Biochemist: Which surface of the target does this minibinder cover? The target is a NusG domain-containing protein from Myxococcia, possibly just one domain of it.

Target: MRFLFWLTFVVGTVSFGYYKYTSYQKYQRELERPYWGSYIYKDVLKIENLRKTKKIHMTLMPGMRAHIKIETIAMGIRGVEESKQDWSVDKGQLTIFSPFAGWLKCHKTKKGLRCKRSVDIFVFRKINKKAKLELLDDD

Starting binder: SRAEELRKEILELAKLIIEEAKKKNPSTEKVKELFIKLIEANRAYAKEIGDYDENARRRYWIDGEEYTAKPSGIGLSEIFDQV

Predicted structure:
């Protein structure tokens, strides 16, 4: 009887822990759901005779996963950077780890996201096209 | 250390690129030359320390010619934010 009681206690403890874990995951998913999707930011800076184009394409996915693709074109040079990063949401504020050496702090807008990094503002529009990570697939 | 020297070289090359780009009549050819040196230094840095960010990949084209940094070095945005 003592062994059965102890076994029942262990099973009960594990079951309670699993229930708490799954409940937390469901809650987190519901917080994430309004923000799932793809977003694009494009900026064209023209200084004198030079043109710089910067495009950032983000796809926010379930499980706090983000795919980020950055394209920069200037002076005959084209650069593409792709990364897989984490994101989270708390009280309506998104935090996205950025390859820009920091965290983007974002809020949902009618058309997409408004993000801030230090003094810089990035206005993203929501789009249907997902960020396709072609460079990471070369491995 | 070798890695510290390469990181300093990368940042110095980035400063030179910015300085050239700010001129009234910037030389596109000088910027391309400096950027090639920056890519090469970044590649050497990545080889010295290993893959800087295993979840990131970077590729560059200069006049249509592809340059690939694998292992991955420091990202362009991060480099130019520091100068």

Structural biologist: It covers an exposed strand and the loop before it. Binder residues 55 to 63 run alongside, making backbone hydrogen bonds to the target's Lys84, Glu82, Val80, Arg78 and Gly76, while binder helices cover the target's Met75 and Ile77. All structures and effects on binding here are computed, not measured.

Biochemist: What comes of mutating the binder's Ala21 to Tyr, Lys32 to Phe and Ile62 to Phe?

Structural biologist: That variant ranks worse than the start. Tyr21 adds contact with the target's Leu50 and a hydrogen bond to its Met75 backbone, and Phe62 reaches its Gly76. But Phe32 finds no steady partner and binder Val31 loses Met75, so the added bulk may disturb the fit.

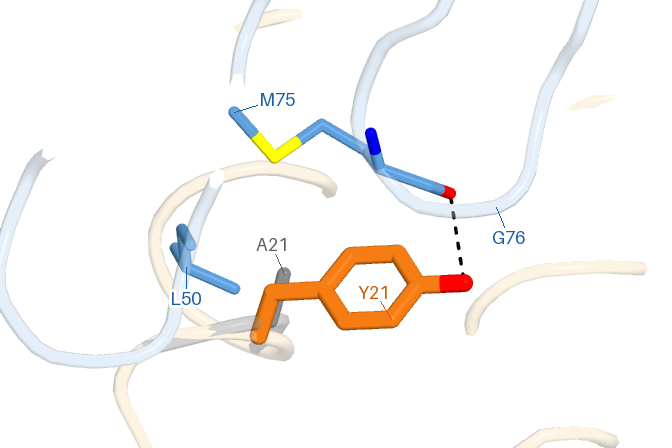
Ala21 to Tyr, with the old side chain gray, the new one orange, and target Leu50, Met75 and Gly76 blue. Throughout, dashed lines are the polar contacts of just the one model drawn; the text follows the consensus of the predictions, so the two can differ.

Biochemist: And Lys32 to Glu with Gly75 to Glu?

Structural biologist: It ranks far worse, with no reliable placement on the target. Binder Gly75 lies at the fringe of the target's Glu81, so charge repulsion is one possible cause.

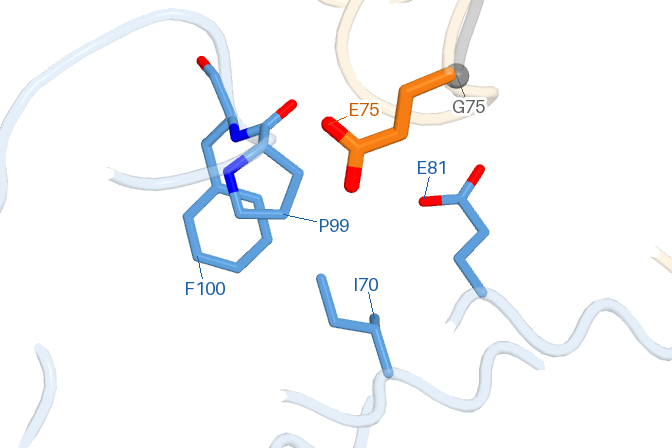
Gly75 to Glu, overlaid on the earlier pose, with target Glu81 and Phe100.

Biochemist: What about Val31 to His and Arg59 to Phe?

Structural biologist: The pair ranks far worse, and its pose is uncertain. Originally Val31 touches the target's Met75, while Arg59 meets its Leu135 and forms a salt bridge with its Asp138. Making the first site polar or the second uncharged could be costly.

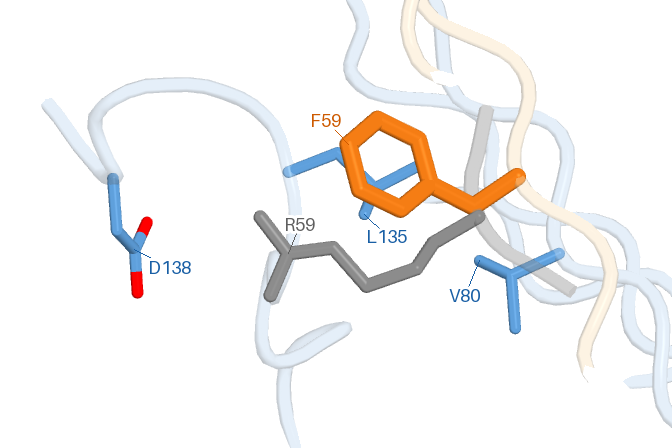
Arg59 to Phe, with target Val80, Leu135 and Asp138.

Biochemist: How does Arg59 to Tyr with Asp63 to Met fare?

Structural biologist: Far worse than the start. The original residues hydrogen-bond to the target's Val80 and Gly76 through their backbones. The replacements could in principle do likewise, but no trustworthy complex emerges.

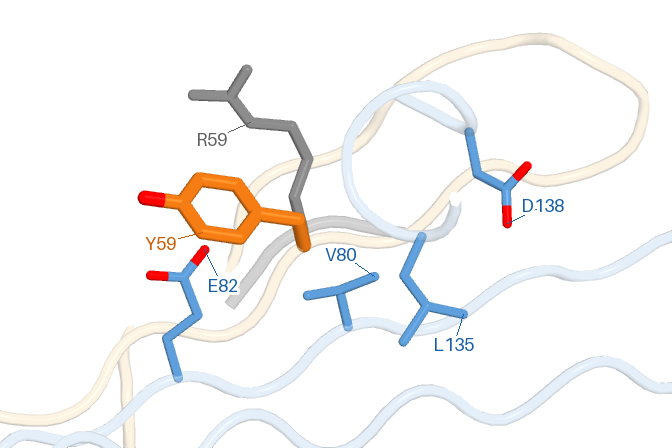
Arg59 to Tyr, with target Val80, Glu82 and Asp138.

Biochemist: And Arg59 to Tyr with Asp63 to Leu?

Structural biologist: This also ranks far worse, without a dependable pose. Both variants remove the arginine that pairs with target Asp138 and make a binder loop more hydrophobic, so I cannot separate those effects.

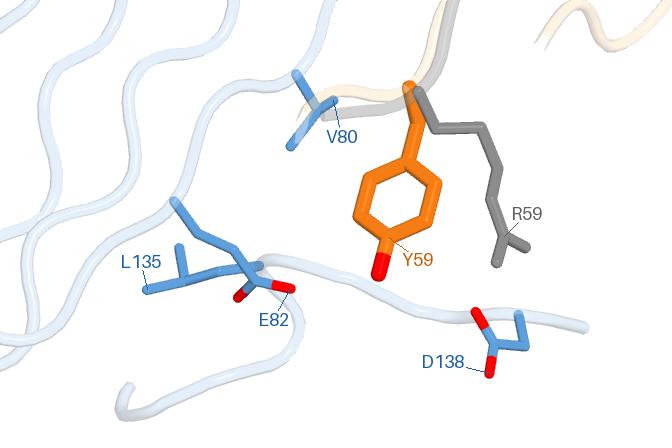
Arg59 to Tyr, with target Val80, Leu135 and Asp138.

Biochemist: What do Ala56 to Tyr and Tyr60 to Phe do?

Structural biologist: They rank far better, giving the best design so far. Ala56 touches only the target's Ser83, whereas Tyr56 also reaches its Pro99 and Phe100, plausibly good partners for an aromatic ring. Phe60 keeps target Gly79 and adds Glu81, though binder Asp63 loses its backbone bond. Both mutations carry forward.

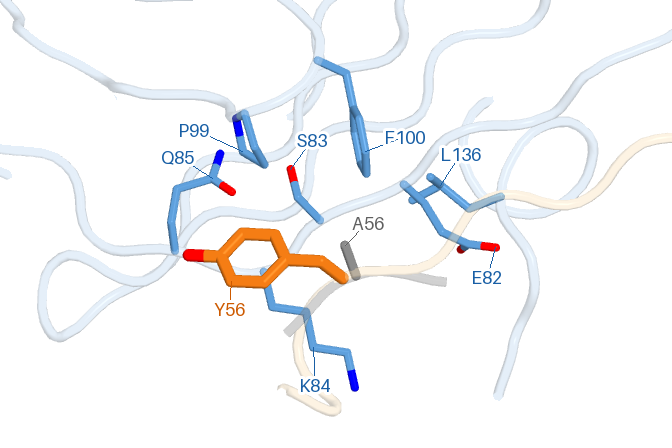
Ala56 to Tyr, with target Ser83, Pro99 and Phe100.

Biochemist: From there, what about Arg58 to Val and Phe60 to His?

Structural biologist: The ranking is about the same, so neither is kept. Val58 still touches the target's Glu81 but gives up the salt bridge and target Phe100, while His60 retains only target Gly79. The lost contacts seem dispensable in this combination.

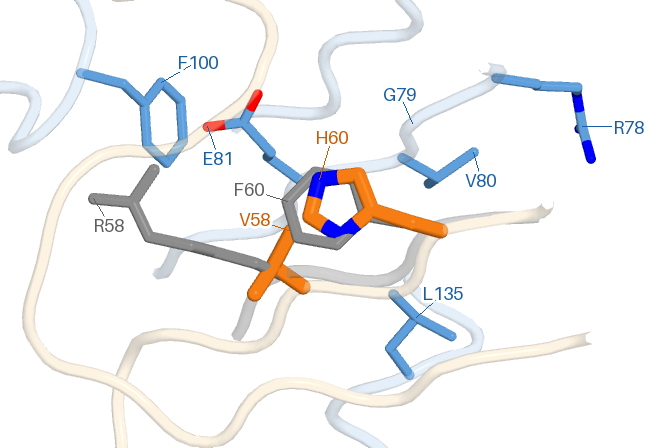
Arg58 to Val and Phe60 to His, with target Gly79, Glu81 and Phe100.

Biochemist: Lys32 to Leu with Tyr56 to Ile?

Structural biologist: That ranks far worse and cannot be placed reliably. It replaces both the lysine against target Gly76 and the ring against target Pro99 and Phe100, and either loss might matter.

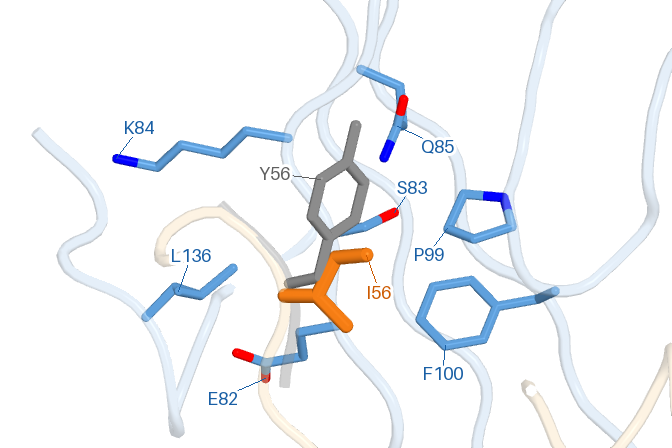
Tyr56 to Ile, with target Ser83, Pro99 and Phe100.

Biochemist: What happens with Ser77 to Phe and Asp81 to Arg in the binder's third helix?

Structural biologist: The variant ranks far worse. Ser77's hydrogen bond to target Lys54 disappears, as do Asp81's salt bridges to target Lys54 and Arg117. Arg81 pairs with the target's Asp120 but sits near its Arg117, where like charges probably repel.

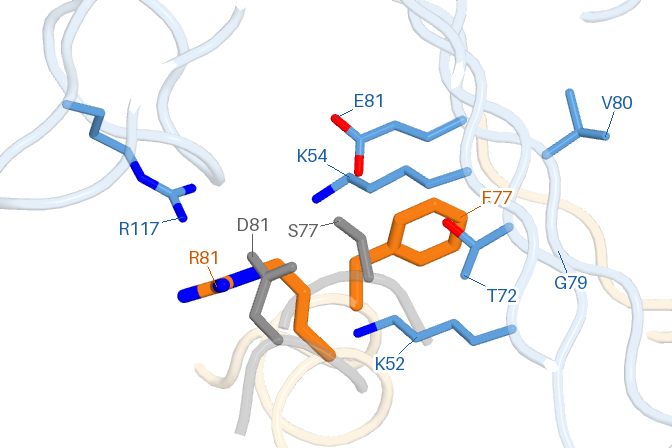
Ser77 to Phe and Asp81 to Arg, with target Lys54, Glu81 and Arg117.

Biochemist: How about Phe35 to Gln, Phe60 to Tyr and Ile62 to Tyr?

Structural biologist: Together they rank far worse, leaving the pose unresolved. Phe35 and Ile62 both rest against the target's Ile77, and more polar replacements may suit that hydrophobic side chain poorly.

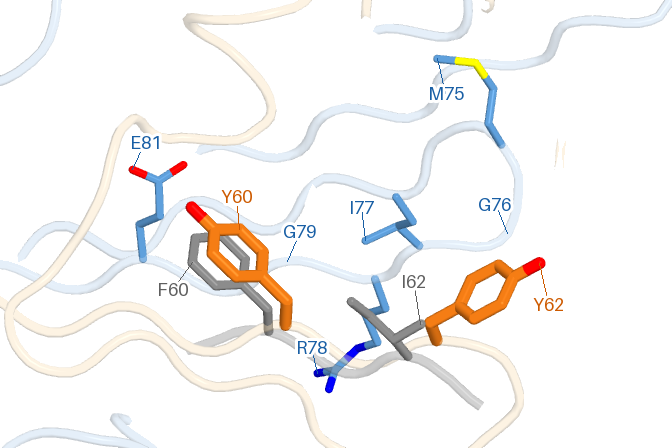
Phe60 to Tyr and Ile62 to Tyr, with target Ile77, Gly79 and Glu81.

Biochemist: And Ser27 to Phe with Trp61 to Ile?

Structural biologist: It ranks far worse, although Phe27 gains contact with the target's Met75. Ile61 keeps the backbone bond and side-chain contact with target Arg78 but no longer reaches Val80, suggesting that tryptophan's breadth matters. Binder Asp81 also loses its bridge to target Arg117.

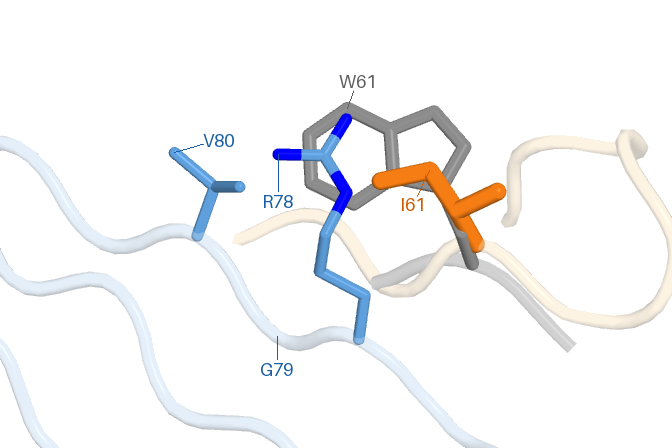
Trp61 to Ile, with target Arg78, Gly79 and Val80.

Biochemist: What of Asn55 to Asp, Tyr56 to Ala and Pro71 to Ser?

Structural biologist: These rank far worse. Asp55 preserves the contacts with target Lys84, but Ala56 loses the target's Ser83 and Pro99, and Ser71 lets go of its Phe100. Thinner coverage of that patch is a likely cause.

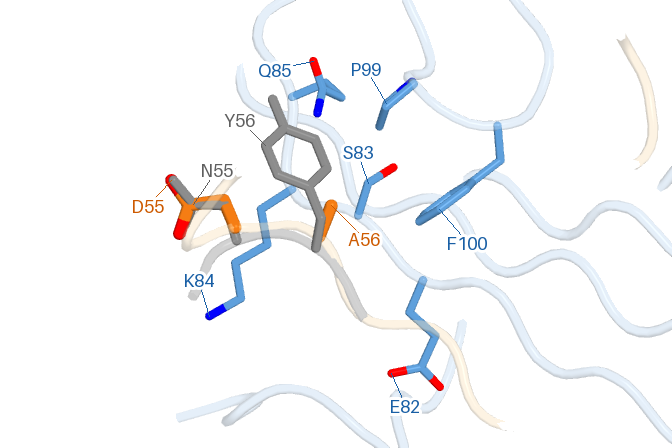
Tyr56 to Ala and Asn55 to Asp, with target Lys84, Pro99 and Phe100.

Biochemist: Arg57 to Lys and Leu76 to Met?

Structural biologist: They rank about level with the best design so far and are not kept. Lys57 holds the backbone bond to target Glu82, trading salt bridges for contact with the target's Leu135 and Leu136. Met76 still lies against target Thr72 and Ile77, as one might expect of a conservative swap.

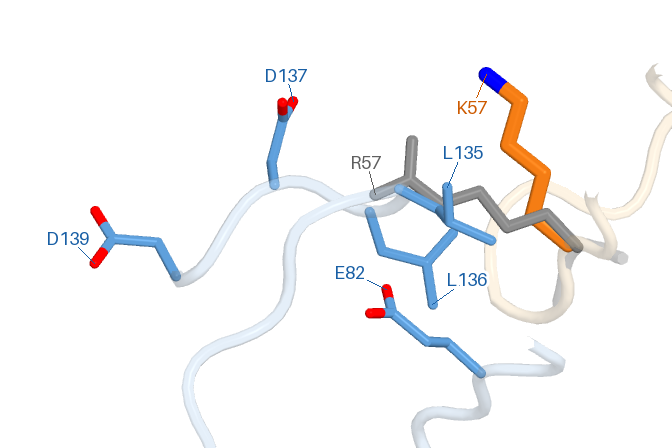
Arg57 to Lys, with target Glu82, Leu135 and Leu136.

Biochemist: What if Arg57 to Lys comes with Gly73 to Ser?

Structural biologist: Then it ranks worse. Lys57 now pairs with target Asp139, but binder Lys24 and Asp81 lose their links to target Asn49 and Arg117. Binder position 73 has no steady target contact either way, so any effect of serine may come through loop shape.

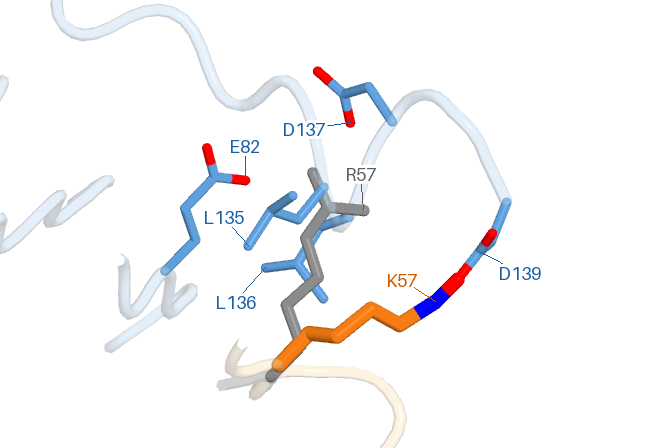
Arg57 to Lys, with target Glu82, Asp137 and Asp139.

Biochemist: How do Tyr56 to Ile and Phe60 to Leu compare?

Structural biologist: They rank far worse. Ile56 keeps the target's Pro99 and Phe100 but loses its Ser83, and Leu60 shifts from target Gly79 and Glu81 to Ile77. Flat rings may cover this strand better than branched side chains.

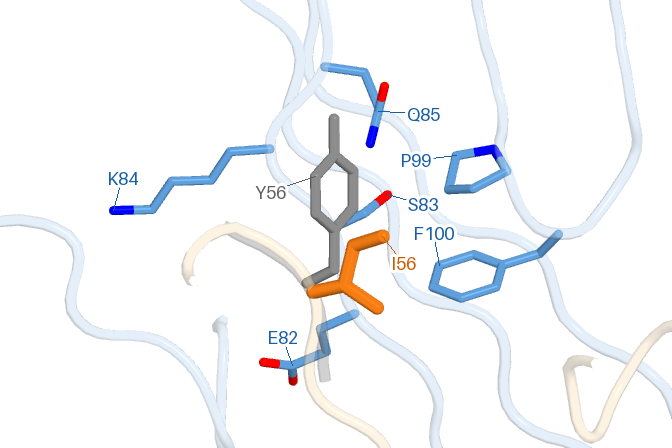
Tyr56 to Ile, with target Ser83, Pro99 and Phe100.

Biochemist: And Lys24 to Gln, Arg59 to Asp and Phe60 to Ile?

Structural biologist: That set ranks far worse, with no credible pose to inspect. The original residues contact the target's Asn49 and its Gly79 to Glu81 stretch. Asp59 might be repelled by the target's acidic tail, though the other mutations could contribute.

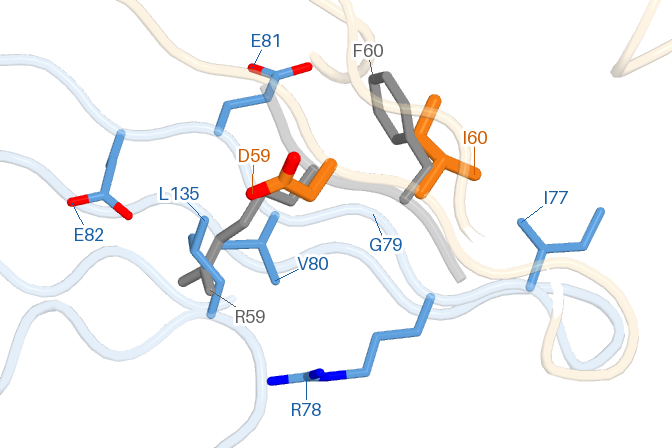
Arg59 to Asp and Phe60 to Ile, with target Gly79, Val80 and Glu81.

Biochemist: What about Val31 to Gly, Arg58 to His and Pro71 to Leu?

Structural biologist: The result ranks far worse. Gly31 only grazes the target's Met75 and may weaken its own helix. His58 loses the salt bridge to target Glu81, and neither it nor Leu71 holds target Phe100. Since Val58 is tolerated with similar losses, I suspect positions 31 and 71.

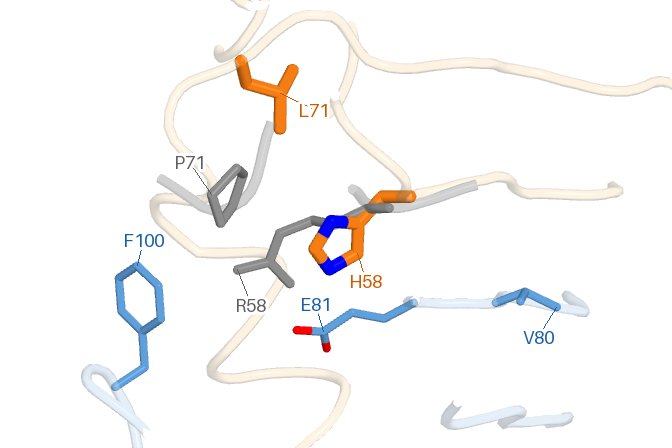
Arg58 to His and Pro71 to Leu, with target Glu81 and Phe100.

Biochemist: Arg57 to Thr, Leu76 to Tyr and Glu78 to Ser?

Structural biologist: This variant ranks worse. Ser78 removes a negative charge near target Glu81, but Thr57 forfeits salt bridges to the target's Glu82 and Asp137, and Tyr76 loses leucine's contacts, including target Thr72 and Ile77. Those losses seem to outweigh any relief.

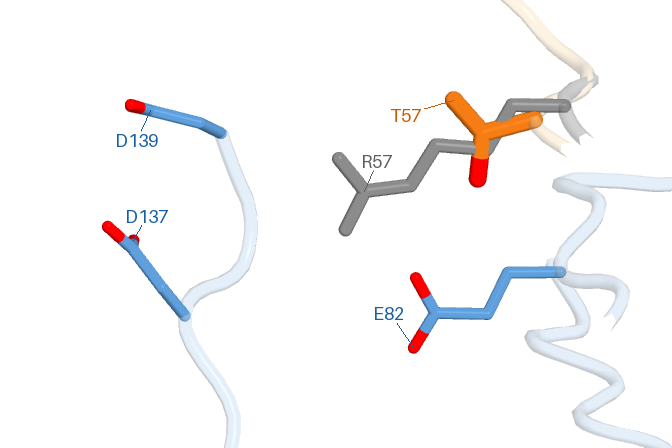
Arg57 to Thr, with target Glu82, Asp137 and Asp139.

Biochemist: What comes of Lys15 to Arg, Phe60 to Tyr and Lys70 to Gly?

Structural biologist: They rank better, and all are kept. The restored Tyr60 still lies against the target's Gly79 and Glu81 and adds a hydrogen bond to Glu81, while binder Lys32 gains target Ile77. That bond may help, but positions 15 and 70, though lacking steady target contacts, could act indirectly.

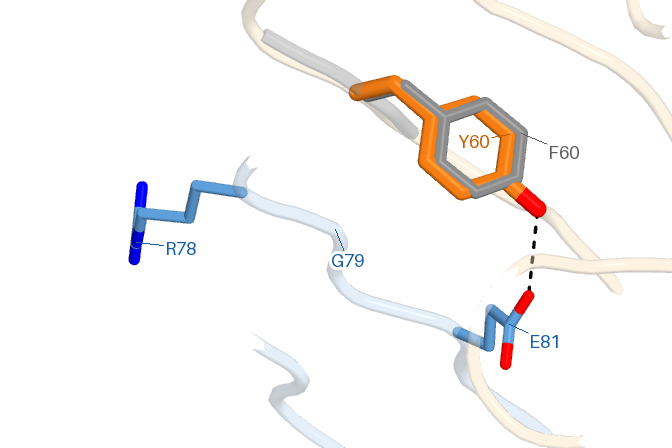
Phe60 to Tyr, with target Arg78, Gly79 and Glu81.

Biochemist: Which design is best overall?

Structural biologist: That one, which ranks far better than the start and has a confidently predicted interface. Its net mutations are Lys15 to Arg, Ala56 to Tyr and Lys70 to Gly.

Final binder: SRAEELRKEILELARLIIEEAKKKNPSTEKVKELFIKLIEANRAYAKEIGDYDENYRRRYWIDGEEYTAGPSGIGLSEIFDQV

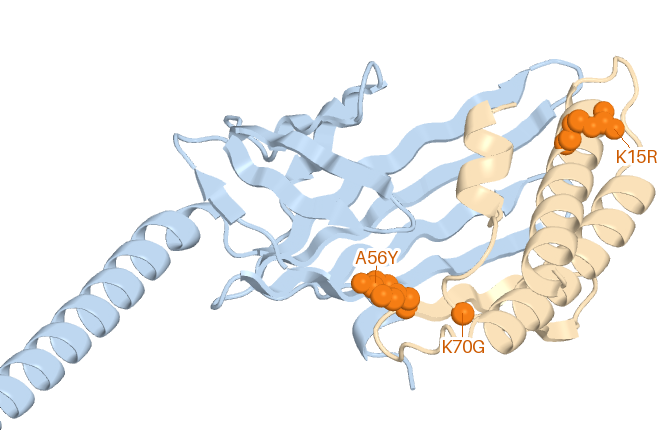
The final complex, with the target pale blue, the binder pale orange and side chains that differ from the start as orange spheres.

Biochemist: So what does this target want from a binder?

Structural biologist: The predictions favor a binder strand paired with the target's Arg78 to Lys84 and carrying aromatic side chains: Tyr56 against target Ser83, Pro99 and Phe100, Tyr60 beside target Glu81, and Trp61 across target Arg78 and Val80. Tyr56 is the likeliest source of the large gain, although no mutation is tested alone.

Around that strand, they favor hydrophobic Val31, Phe35, Ile62 and Leu76 over the target's Met75 and Ile77, and Pro71 against its Phe100. A small polar Ser77 and an acidic Asp81 suit the target's basic Lys54 and Arg117 patch, and positive residues at binder positions 57 and 59 appear to suit its acidic side.

They argue against replacing Arg59, removing the rings at 56 or 61, making the hydrophobic cover polar, or placing a positive charge near the target's Arg117.